# Reading a minibinder's interface with a GIY-YIG nuclease family protein

The starting design is an 80-residue minibinder that lays its second and third helices against a mostly helical face of the target, a GIY-YIG nuclease family protein from Clostridium. All structures and outcomes here are model predictions, and experiments might disagree.

Target sequence: MNIKSYFFNVNTFTEKLIEENLSEFVEYSLEILPEFNGVYFIYKKDTEDLMFIGSTSGSGNLKNKLLESIMPEYVSETFKNKVMEDVFKTTSWVENEIGEENKNIEYIGKVIEYIKSNYKLKFLLLPNEVEENEVLLVEKACISLKKPIYNVP

Starting design: EEEEEEEEEIEEEVKKGLKSLRAAVKIVKKNKEKYKDQLSIIVLIFLAKLKSLYETAKKNGIPVDEKEFKDIFKEIKDLL

Computed backbone of the complex, before any changes:
């Protein structure tokens, strides 16, 4: 058996196990977001394309991590930046250098409202006993198998 | 520091990782009732570790014992 056949079987089983343990779709909402560790999957609502995979562990939890992606004061968050580039076709340095502080805040607010309105989530919830390095390994496996559009270089 | 020393260290790390993973699988197998509500997640974590070790070996040109990896995969899968 060659190396390609071996990993096809492992990947197929692993991907099935990921799908079996994913939550149902959840809206971006402060009241619904979970407060425990895991891997989050971000989908476009209209196409259900898988756009981004991330994770949180330790003192952080999924609710706090996802709040970072929608809070105006967290402008450098990776997912939010990818949405700005993909949907808004914006080079952030131009708007940050030229615009007034109020215009920058209004623009970020528009990006955040777009995210809340056009994306939805699934979670792969991990027990609190799972170590941070193990959460990262699961995240890496998910990214490798699912190849989300924004995570691929 | 030389590439030979780095490769030897990585090979030892992979070997140690496989031994540790296999031991963890045996512990869970012996205690399945204790872990029954978390088995699918535990298996997923073990598969992620196995995948990481395989990729590390492949990336660094370390010879892979295909039978060993196949046996560990089966042991992990059999937890379910």
């Amino acid at each position: 058996m060659n190396i390609k056949s071996y990993f096809f079987n492992v990947n197929t089983f692993t991907e099935k196990l990921i799908e079996e343990n994913l939550s149902e779709f959840v809206e971006y909402s402060l009241e619904i977001l979970p407060e425990f560790n895991g891997v989050y999957f971000i989908y476009k609502k209209d196409t259900e394309d898988l756009m981004f995979i991330g994770s949180t562990s330790g003192s952080g939890n999924l609710k706090n991590k996802l709040l970072e992606s929608i809070m105006p004061e967290y402008v450098s968050e990776t997912f939010k930046n990818k949405v700005m580039e993909d949907v808004f076709k914006t080079t952030s340095w131009v708007e940050n250098e030229i615009g007034e502080e109020n215009k920058n805040i209004e623009y970020i607010g528009k990006v955040i409202e777009y995210i809340k309105s056009n994306y939805k989530l699934k979670f792969l919830l991990l027990p609190n006993e799972v170590e941070e390095n193990e959460v990262l390994l699961v995240e890496k496996a998910c990214i490798s198998l699912k190849k989300p559009i924004y995570n691929v270089p | 520091e030389e590439e030979e020393e780095e490769e030897e260290e990585i090979e030892e790390e992979v070997k140690k990782g496989l031994k540790s993973l296999r031991a963890a699988v045996k512990i869970v197998k012996k205690n399945k009732e204790k872990y029954k509500d978390q088995l699918s997640i535990i298996v997923l974590i073990f598969l992620a570790k196995l995948k990481s070790l395989y990729e590390t070996a492949k990336k660094n040109g370390i010879p892979v014992d295909e039978k060993e990896f196949k046996d560990i995969f089966k042991e992990i899968k059999d937890l379910l």

Binder helix 2 covers a largely hydrophobic patch that includes target L17, I18, L124 and V138, while helix 3 rests on target I3, Y6, V10 and F13. Every swap is in the binder, and each mutant is built on and compared with the template, the best design so far.

## F69Y

F69 packs against target Y6 and forms a backbone hydrogen bond with it. Is the F69Y mutant predicted to bind more tightly than the template?

No, about as tightly. Y69 keeps the hydrogen bond, which may matter more than the lost packing. The starting design remains the template.

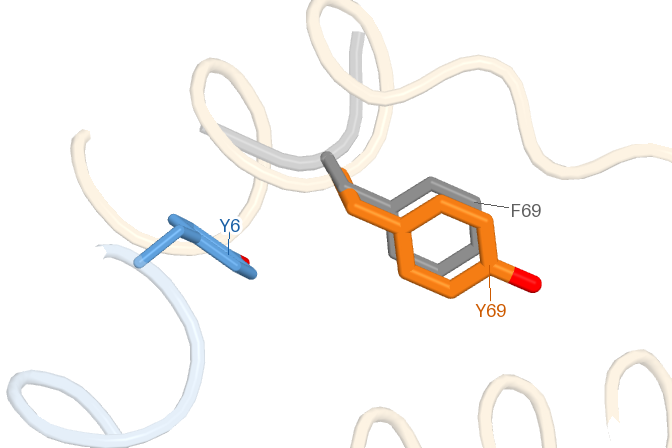
F69Y beside target Y6, with the old side chain gray, the new one orange and target residues blue. Only one of the repeated predictions is pictured each time, with dashes for its possible hydrogen bonds; some don't hold up in repeat predictions, and the text doesn't count them.

## I41A/A48E/F69Y

I41 touches target N21 and L126, A48 meets target L137 and V138, and F69 contacts target Y6. Does predicted binding survive these swaps intact?

No, it weakens sharply, leaving no reliable pose. F69Y alone is neutral, so the likely causes are lost bulk at 41, a charge against hydrophobic residues at 48, or both.

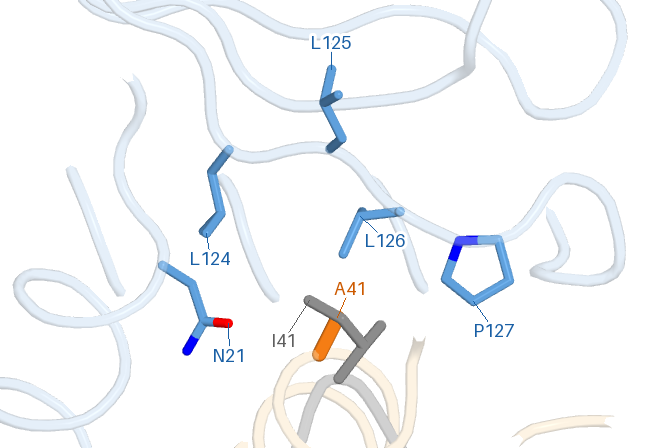
I41A with target N21 and L124 through P127.

## I41T/L44M/K77V

I41 lies on target N21 and L126, L44 on target L17, I18, L124 and V138, and K77 on target F13. Is this mutant a better, worse or equivalent binder?

A far worse one, by prediction, with no dependable placement. Polar threonine and flexible methionine may fit the hydrophobic patch poorly, though no swap is isolated.

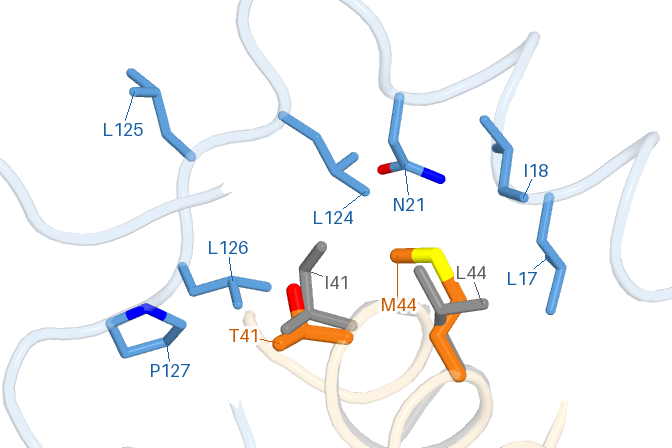
L44M and I41T near target L17, I18, N21, L124 and L126.

## I45K/L47S/F69Y

I45 packs against target V130 and E134, L47 against target F13 and T14, and F69 against target Y6. What do the swaps do to predicted affinity?

They lower it greatly, and the model settles on no pose. Replacing two hydrophobic contact residues with polar ones probably undermines helix 2's hold.

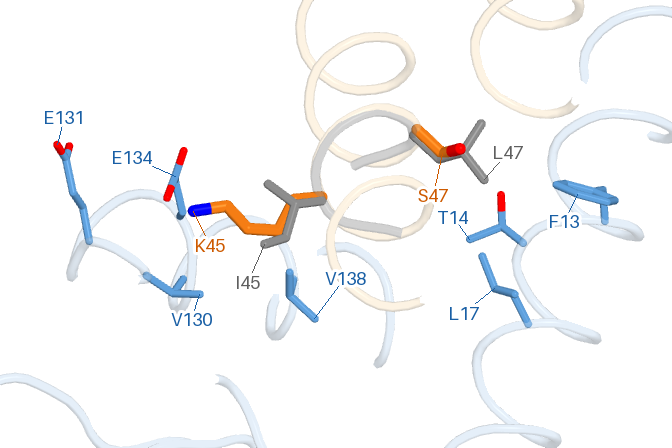
I45K and L47S overlaid on the template's pose, near target F13, T14, V130 and E134.

## S40M/E66P/K77W

S40 hydrogen-bonds to target N21, E66 touches target I3, and K77 touches target F13. How would you describe the impact on binding?

Negative, the model predicts. W77 keeps its contact, but M40 loses the hydrogen bond and P66 only grazes the target. Binder K51 gains target A141 and S144, while binder L44 loses target V138. Proline may also disturb helix 3.

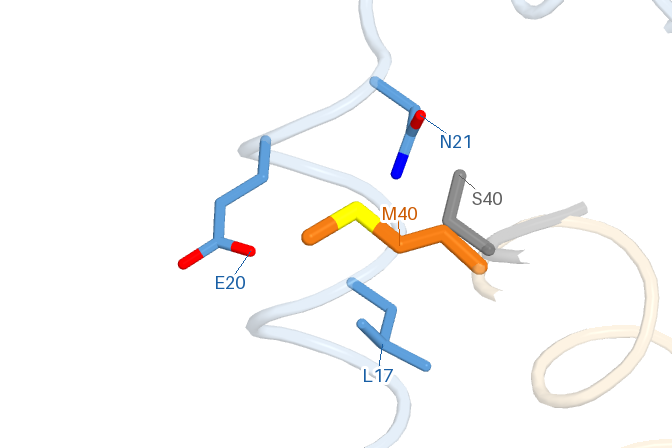
S40M beside target L17, E20 and N21.

## L44K/K70R

L44 sits among target L17, I18, L124 and V138, and K70 leans on target Y6. Is predicted binding better afterward, or not?

It is much worse, and no trustworthy pose emerges. K70R is conservative, so burying a lysine in the hydrophobic patch is the likelier cause.

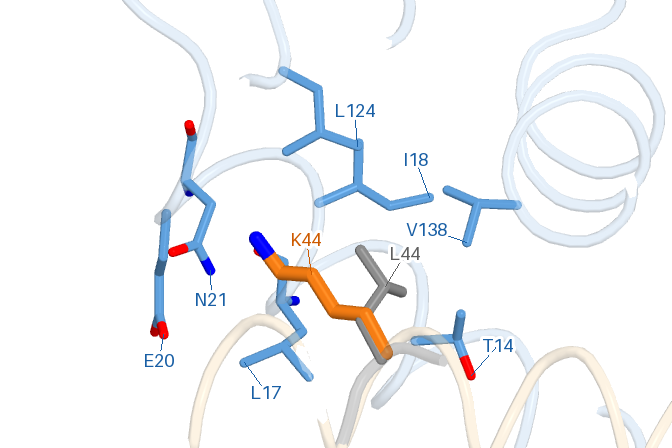
L44K overlaid on the template's pose, near target L17, I18, L124 and V138.

## Q38E/S52M/L80K

These residues make only glancing contacts: Q38 with target P127, S52 with target L137, and L80 with target F13 and L17. Is the mutant expected to bind more tightly?

No, less tightly. M52 now packs against target L137, E38 still skims target P127, and K80 brushes only target L17. These small changes do not clearly explain the decline.

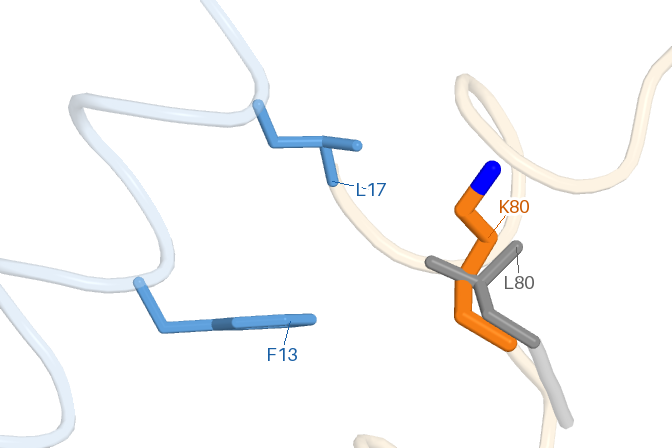
L80K beside target F13 and L17.

## S40F/I41V/K51L

S40 hydrogen-bonds to target N21, I41 contacts target N21 and L126, and K51 brushes target N11 and S144. Does modelled binding come through intact?

Yes, essentially unchanged. F40 covers target L17, N21 and L124, V41 meets target L126 and P127, and L51 reaches target F7, V10 and T14. These gains may offset the lost hydrogen bond and lost packing at binder V43 and K49. The template stays.

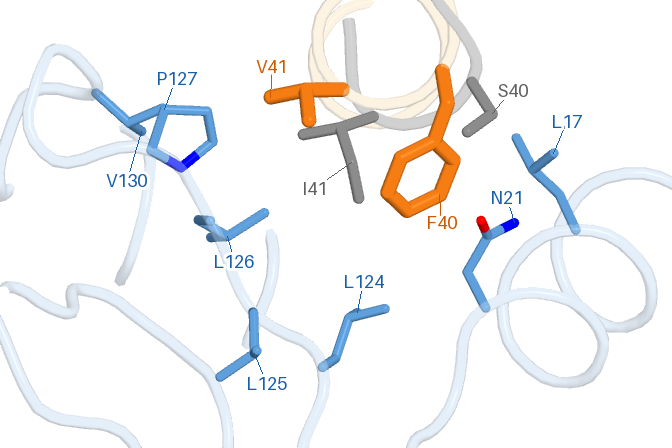
I41V and S40F near target L17, N21, L124, L126 and P127.

## I41V/I45A

I41 rests on target N21 and L126, and I45 on target V130 and E134. Is this a better, worse or equivalent binder?

A worse one, as modelled. V41 trades target L126 for P127, and both A45 and binder K49 stop packing against target E134. Shrinking both isoleucines probably leaves this end underfilled.

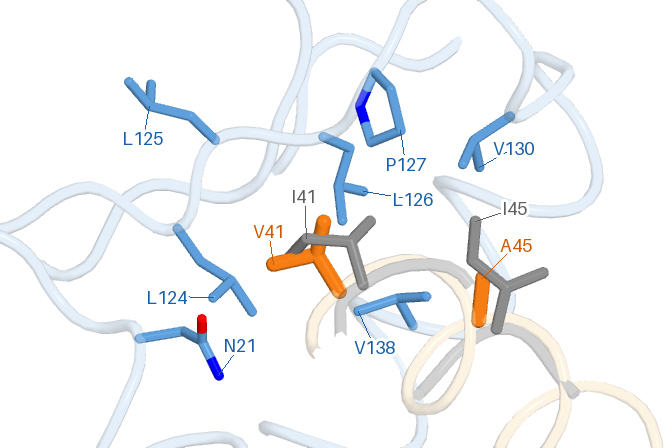
I41V and I45A near target N21, L126, P127 and V130.

## E55M/F69H

E55 has no lasting target contact, while F69 packs and hydrogen-bonds with target Y6. What happens to predicted affinity?

It stays about the same. M55 finds no steady partner, and H69 keeps the packing without the hydrogen bond, suggesting that this bond is dispensable. Neither swap is kept.

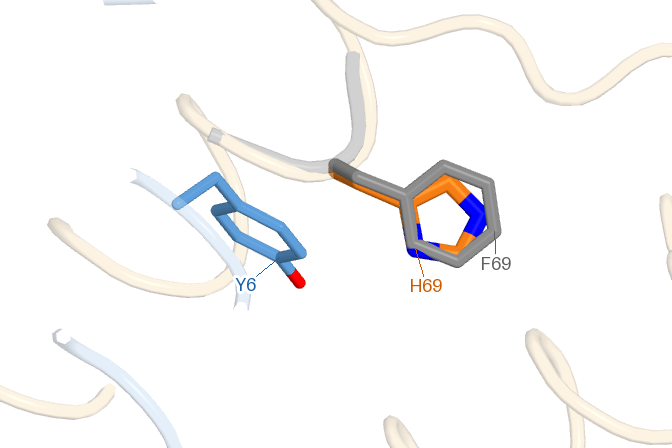
F69H beside target Y6.

## V64I

V64, in a binder loop, makes no consistent target contact. How would you describe this swap's impact on binding?

Negligible, by prediction. I64 just reaches target I3, probably too lightly to matter, and the template stays.

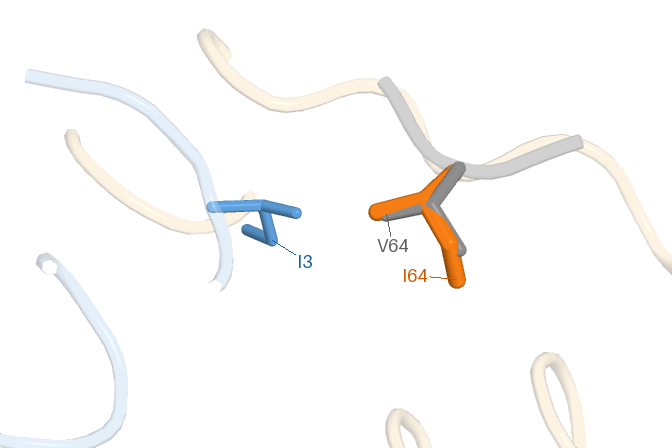
V64I beside target I3.

## V43R/E66K

V43 packs against target L17, and E66 against target I3. Is modelled binding better afterward, or not?

No, it is worse. K66 keeps its contact, and R43 spreads across target F13 and L17. A bulky, charged group may suit that hydrophobic surface poorly, though the charge reversal at 66 could contribute.

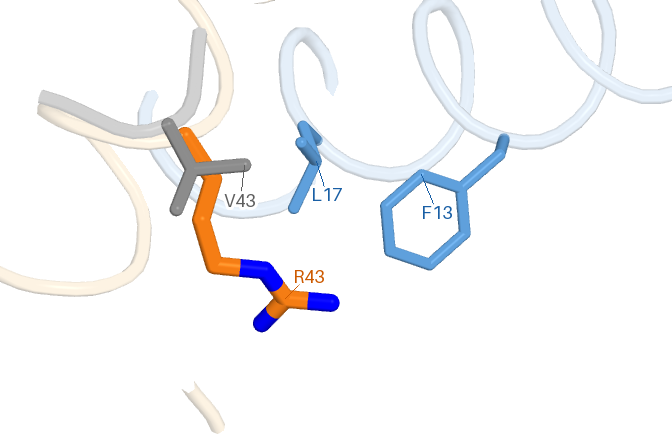
V43R beside target F13 and L17.

## K51M/K77Q/L80V

K51 skims target N11 and S144, K77 rests on target F13, and L80 grazes target F13 and L17. Is the mutant predicted to bind more tightly?

Yes, more tightly, and it becomes the template. M51 packs against target A141 and L145, while Q77 and V80 both meet target F13. The added hydrophobic packing plausibly helps, but the credit is shared, and the earlier mutant with leucine at 51 brought no gain.

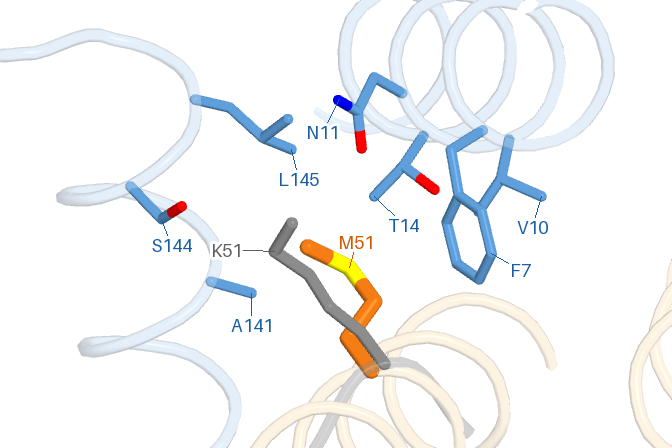
K51M among target F7, V10, N11, T14, A141, S144 and L145.

## L47Q

L47 packs against target F13 and T14. Does predicted binding survive L47Q intact?

No, it weakens. Q47 still touches target F13 and hydrogen-bonds to target T14, but that bond apparently cannot replace leucine's hydrophobic packing. Binder K59 also nears the like-charged target K140.

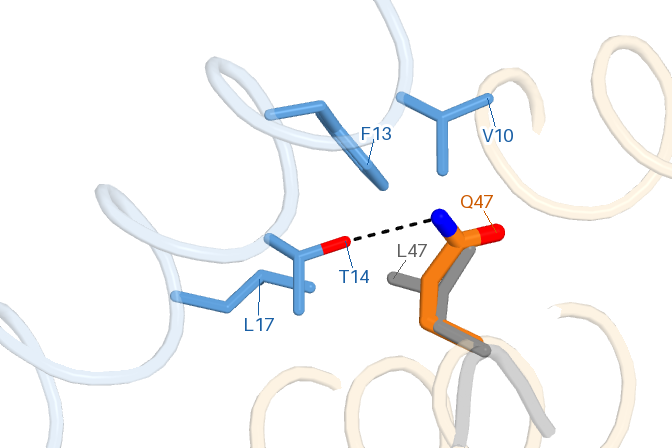
L47Q with target V10, F13, T14 and L17.

## F69I/F73Y/Q77I

F69 makes a backbone hydrogen bond with target Y6, F73 spans target Y6, N9, V10 and F13, and Q77 touches target F13. Is this binder better, worse or equivalent?

Worse, the model says. I69 moves to target F7 and I77 keeps its contact, but Y73 loses target N9 and F13. Binder L44 also loses target V138, and binder V80 loses target F13. Reduced coverage may explain the decline.

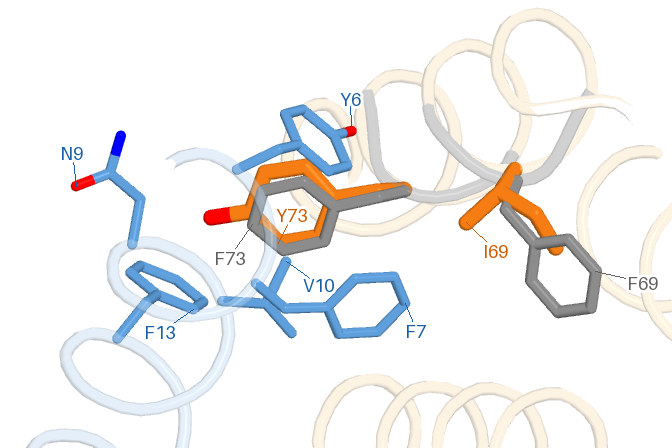
F73Y and F69I near target Y6, F7, N9, V10 and F13.

## F69Y/K70A

Both residues contact target Y6, F69 through a backbone hydrogen bond and K70 through packing. What do the swaps do to expected affinity?

They raise it, making this mutant the template. A70 still packs against target Y6, but Y69 has no steady contact and binder V80 leaves target F13, so the contacts do not explain the gain. F69Y's earlier neutrality points tentatively to K70A.

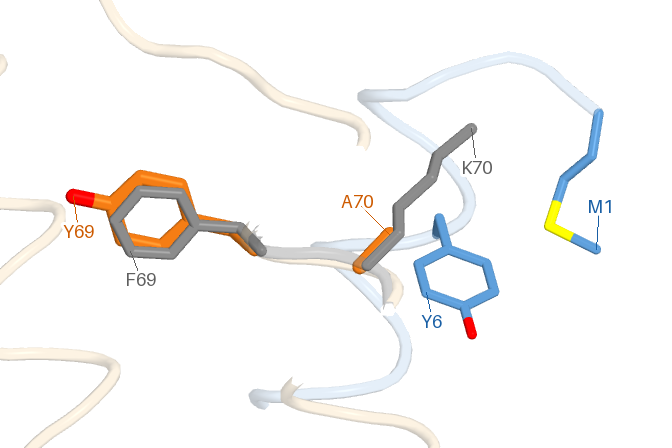
K70A and F69Y near target M1 and Y6.

## L47K/A48T/K49H

L47 lies on target F13 and T14, A48 meets target L137 and V138, and K49 forms a salt bridge with target E134. How would you describe the impact on binding?

Strongly negative in the model, which finds no convincing pose. A buried charge at 47, crowding at 48 and a lost salt bridge could each contribute.

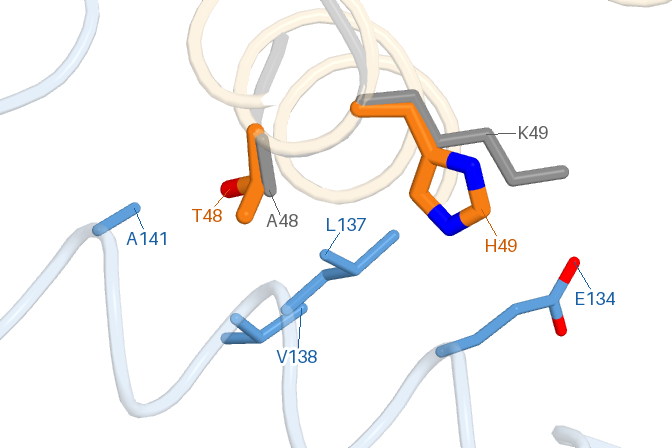
A48T and K49H overlaid on the template's pose, near target E134, L137, V138 and A141.

## V43A

V43 packs against target L17. Is predicted binding better after V43A, or not?

Better, yes, and the swap is kept. A43 only grazes target L17, but binder E55 gains a salt bridge with target K140 and binder A70 reaches target M1. The smaller side chain may let the binder settle more favorably.

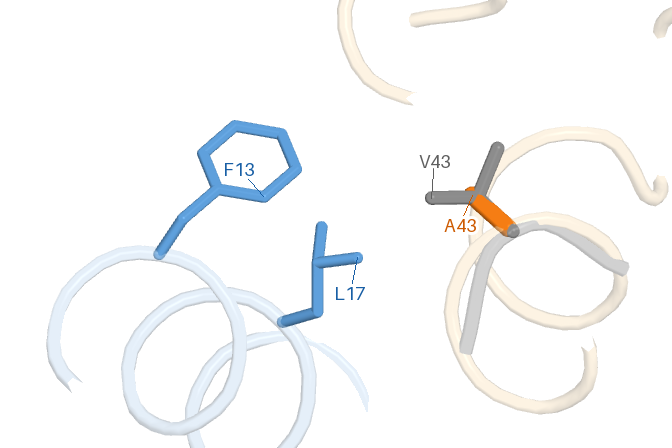
V43A beside target F13 and L17.

## What the predictions favor

The best design carries V43A/K51M/F69Y/K70A/K77Q/L80V. It has a confidently modelled interface and is predicted to bind far better than the starting design.

Final design: EEEEEEEEEIEEEVKKGLKSLRAAVKIVKKNKEKYKDQLSIIALIFLAKLMSLYETAKKNGIPVDEKEYADIFKEIQDLV

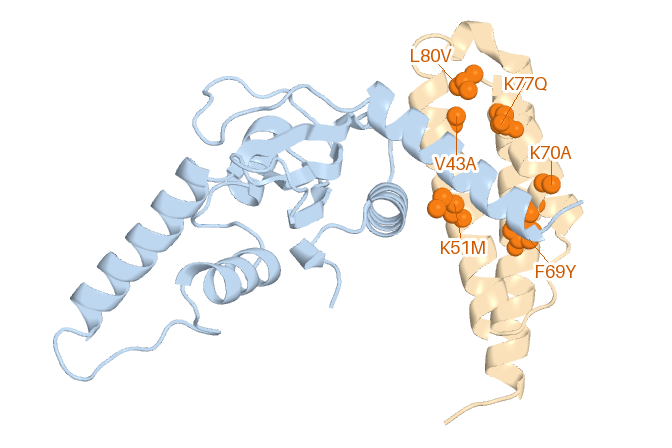
The final complex, with the target pale blue, the binder pale orange and side chains that differ from the start as orange spheres.

The predictions favor a hydrophobic face on binder helix 2: I41 on target L126, L44 among target L17, I18, L124 and V138, I45 on target V130, and L47 on target F13 and T14. Alanine suits 43 and appears to suit 48, and methionine at 51 reaches target A141 and L145. Binder K49 and E55 add salt bridges to target E134 and K140.

On helix 3, the favored design keeps F73 over target V10 and F13, with alanine at 70 and glutamine at 77, while 69 tolerates several aromatic side chains. The changes to avoid are polar or charged residues at 41, 44, 45, 47 and 48, shrinking both isoleucines, and arginine at 43, although only L47Q among these is tested alone.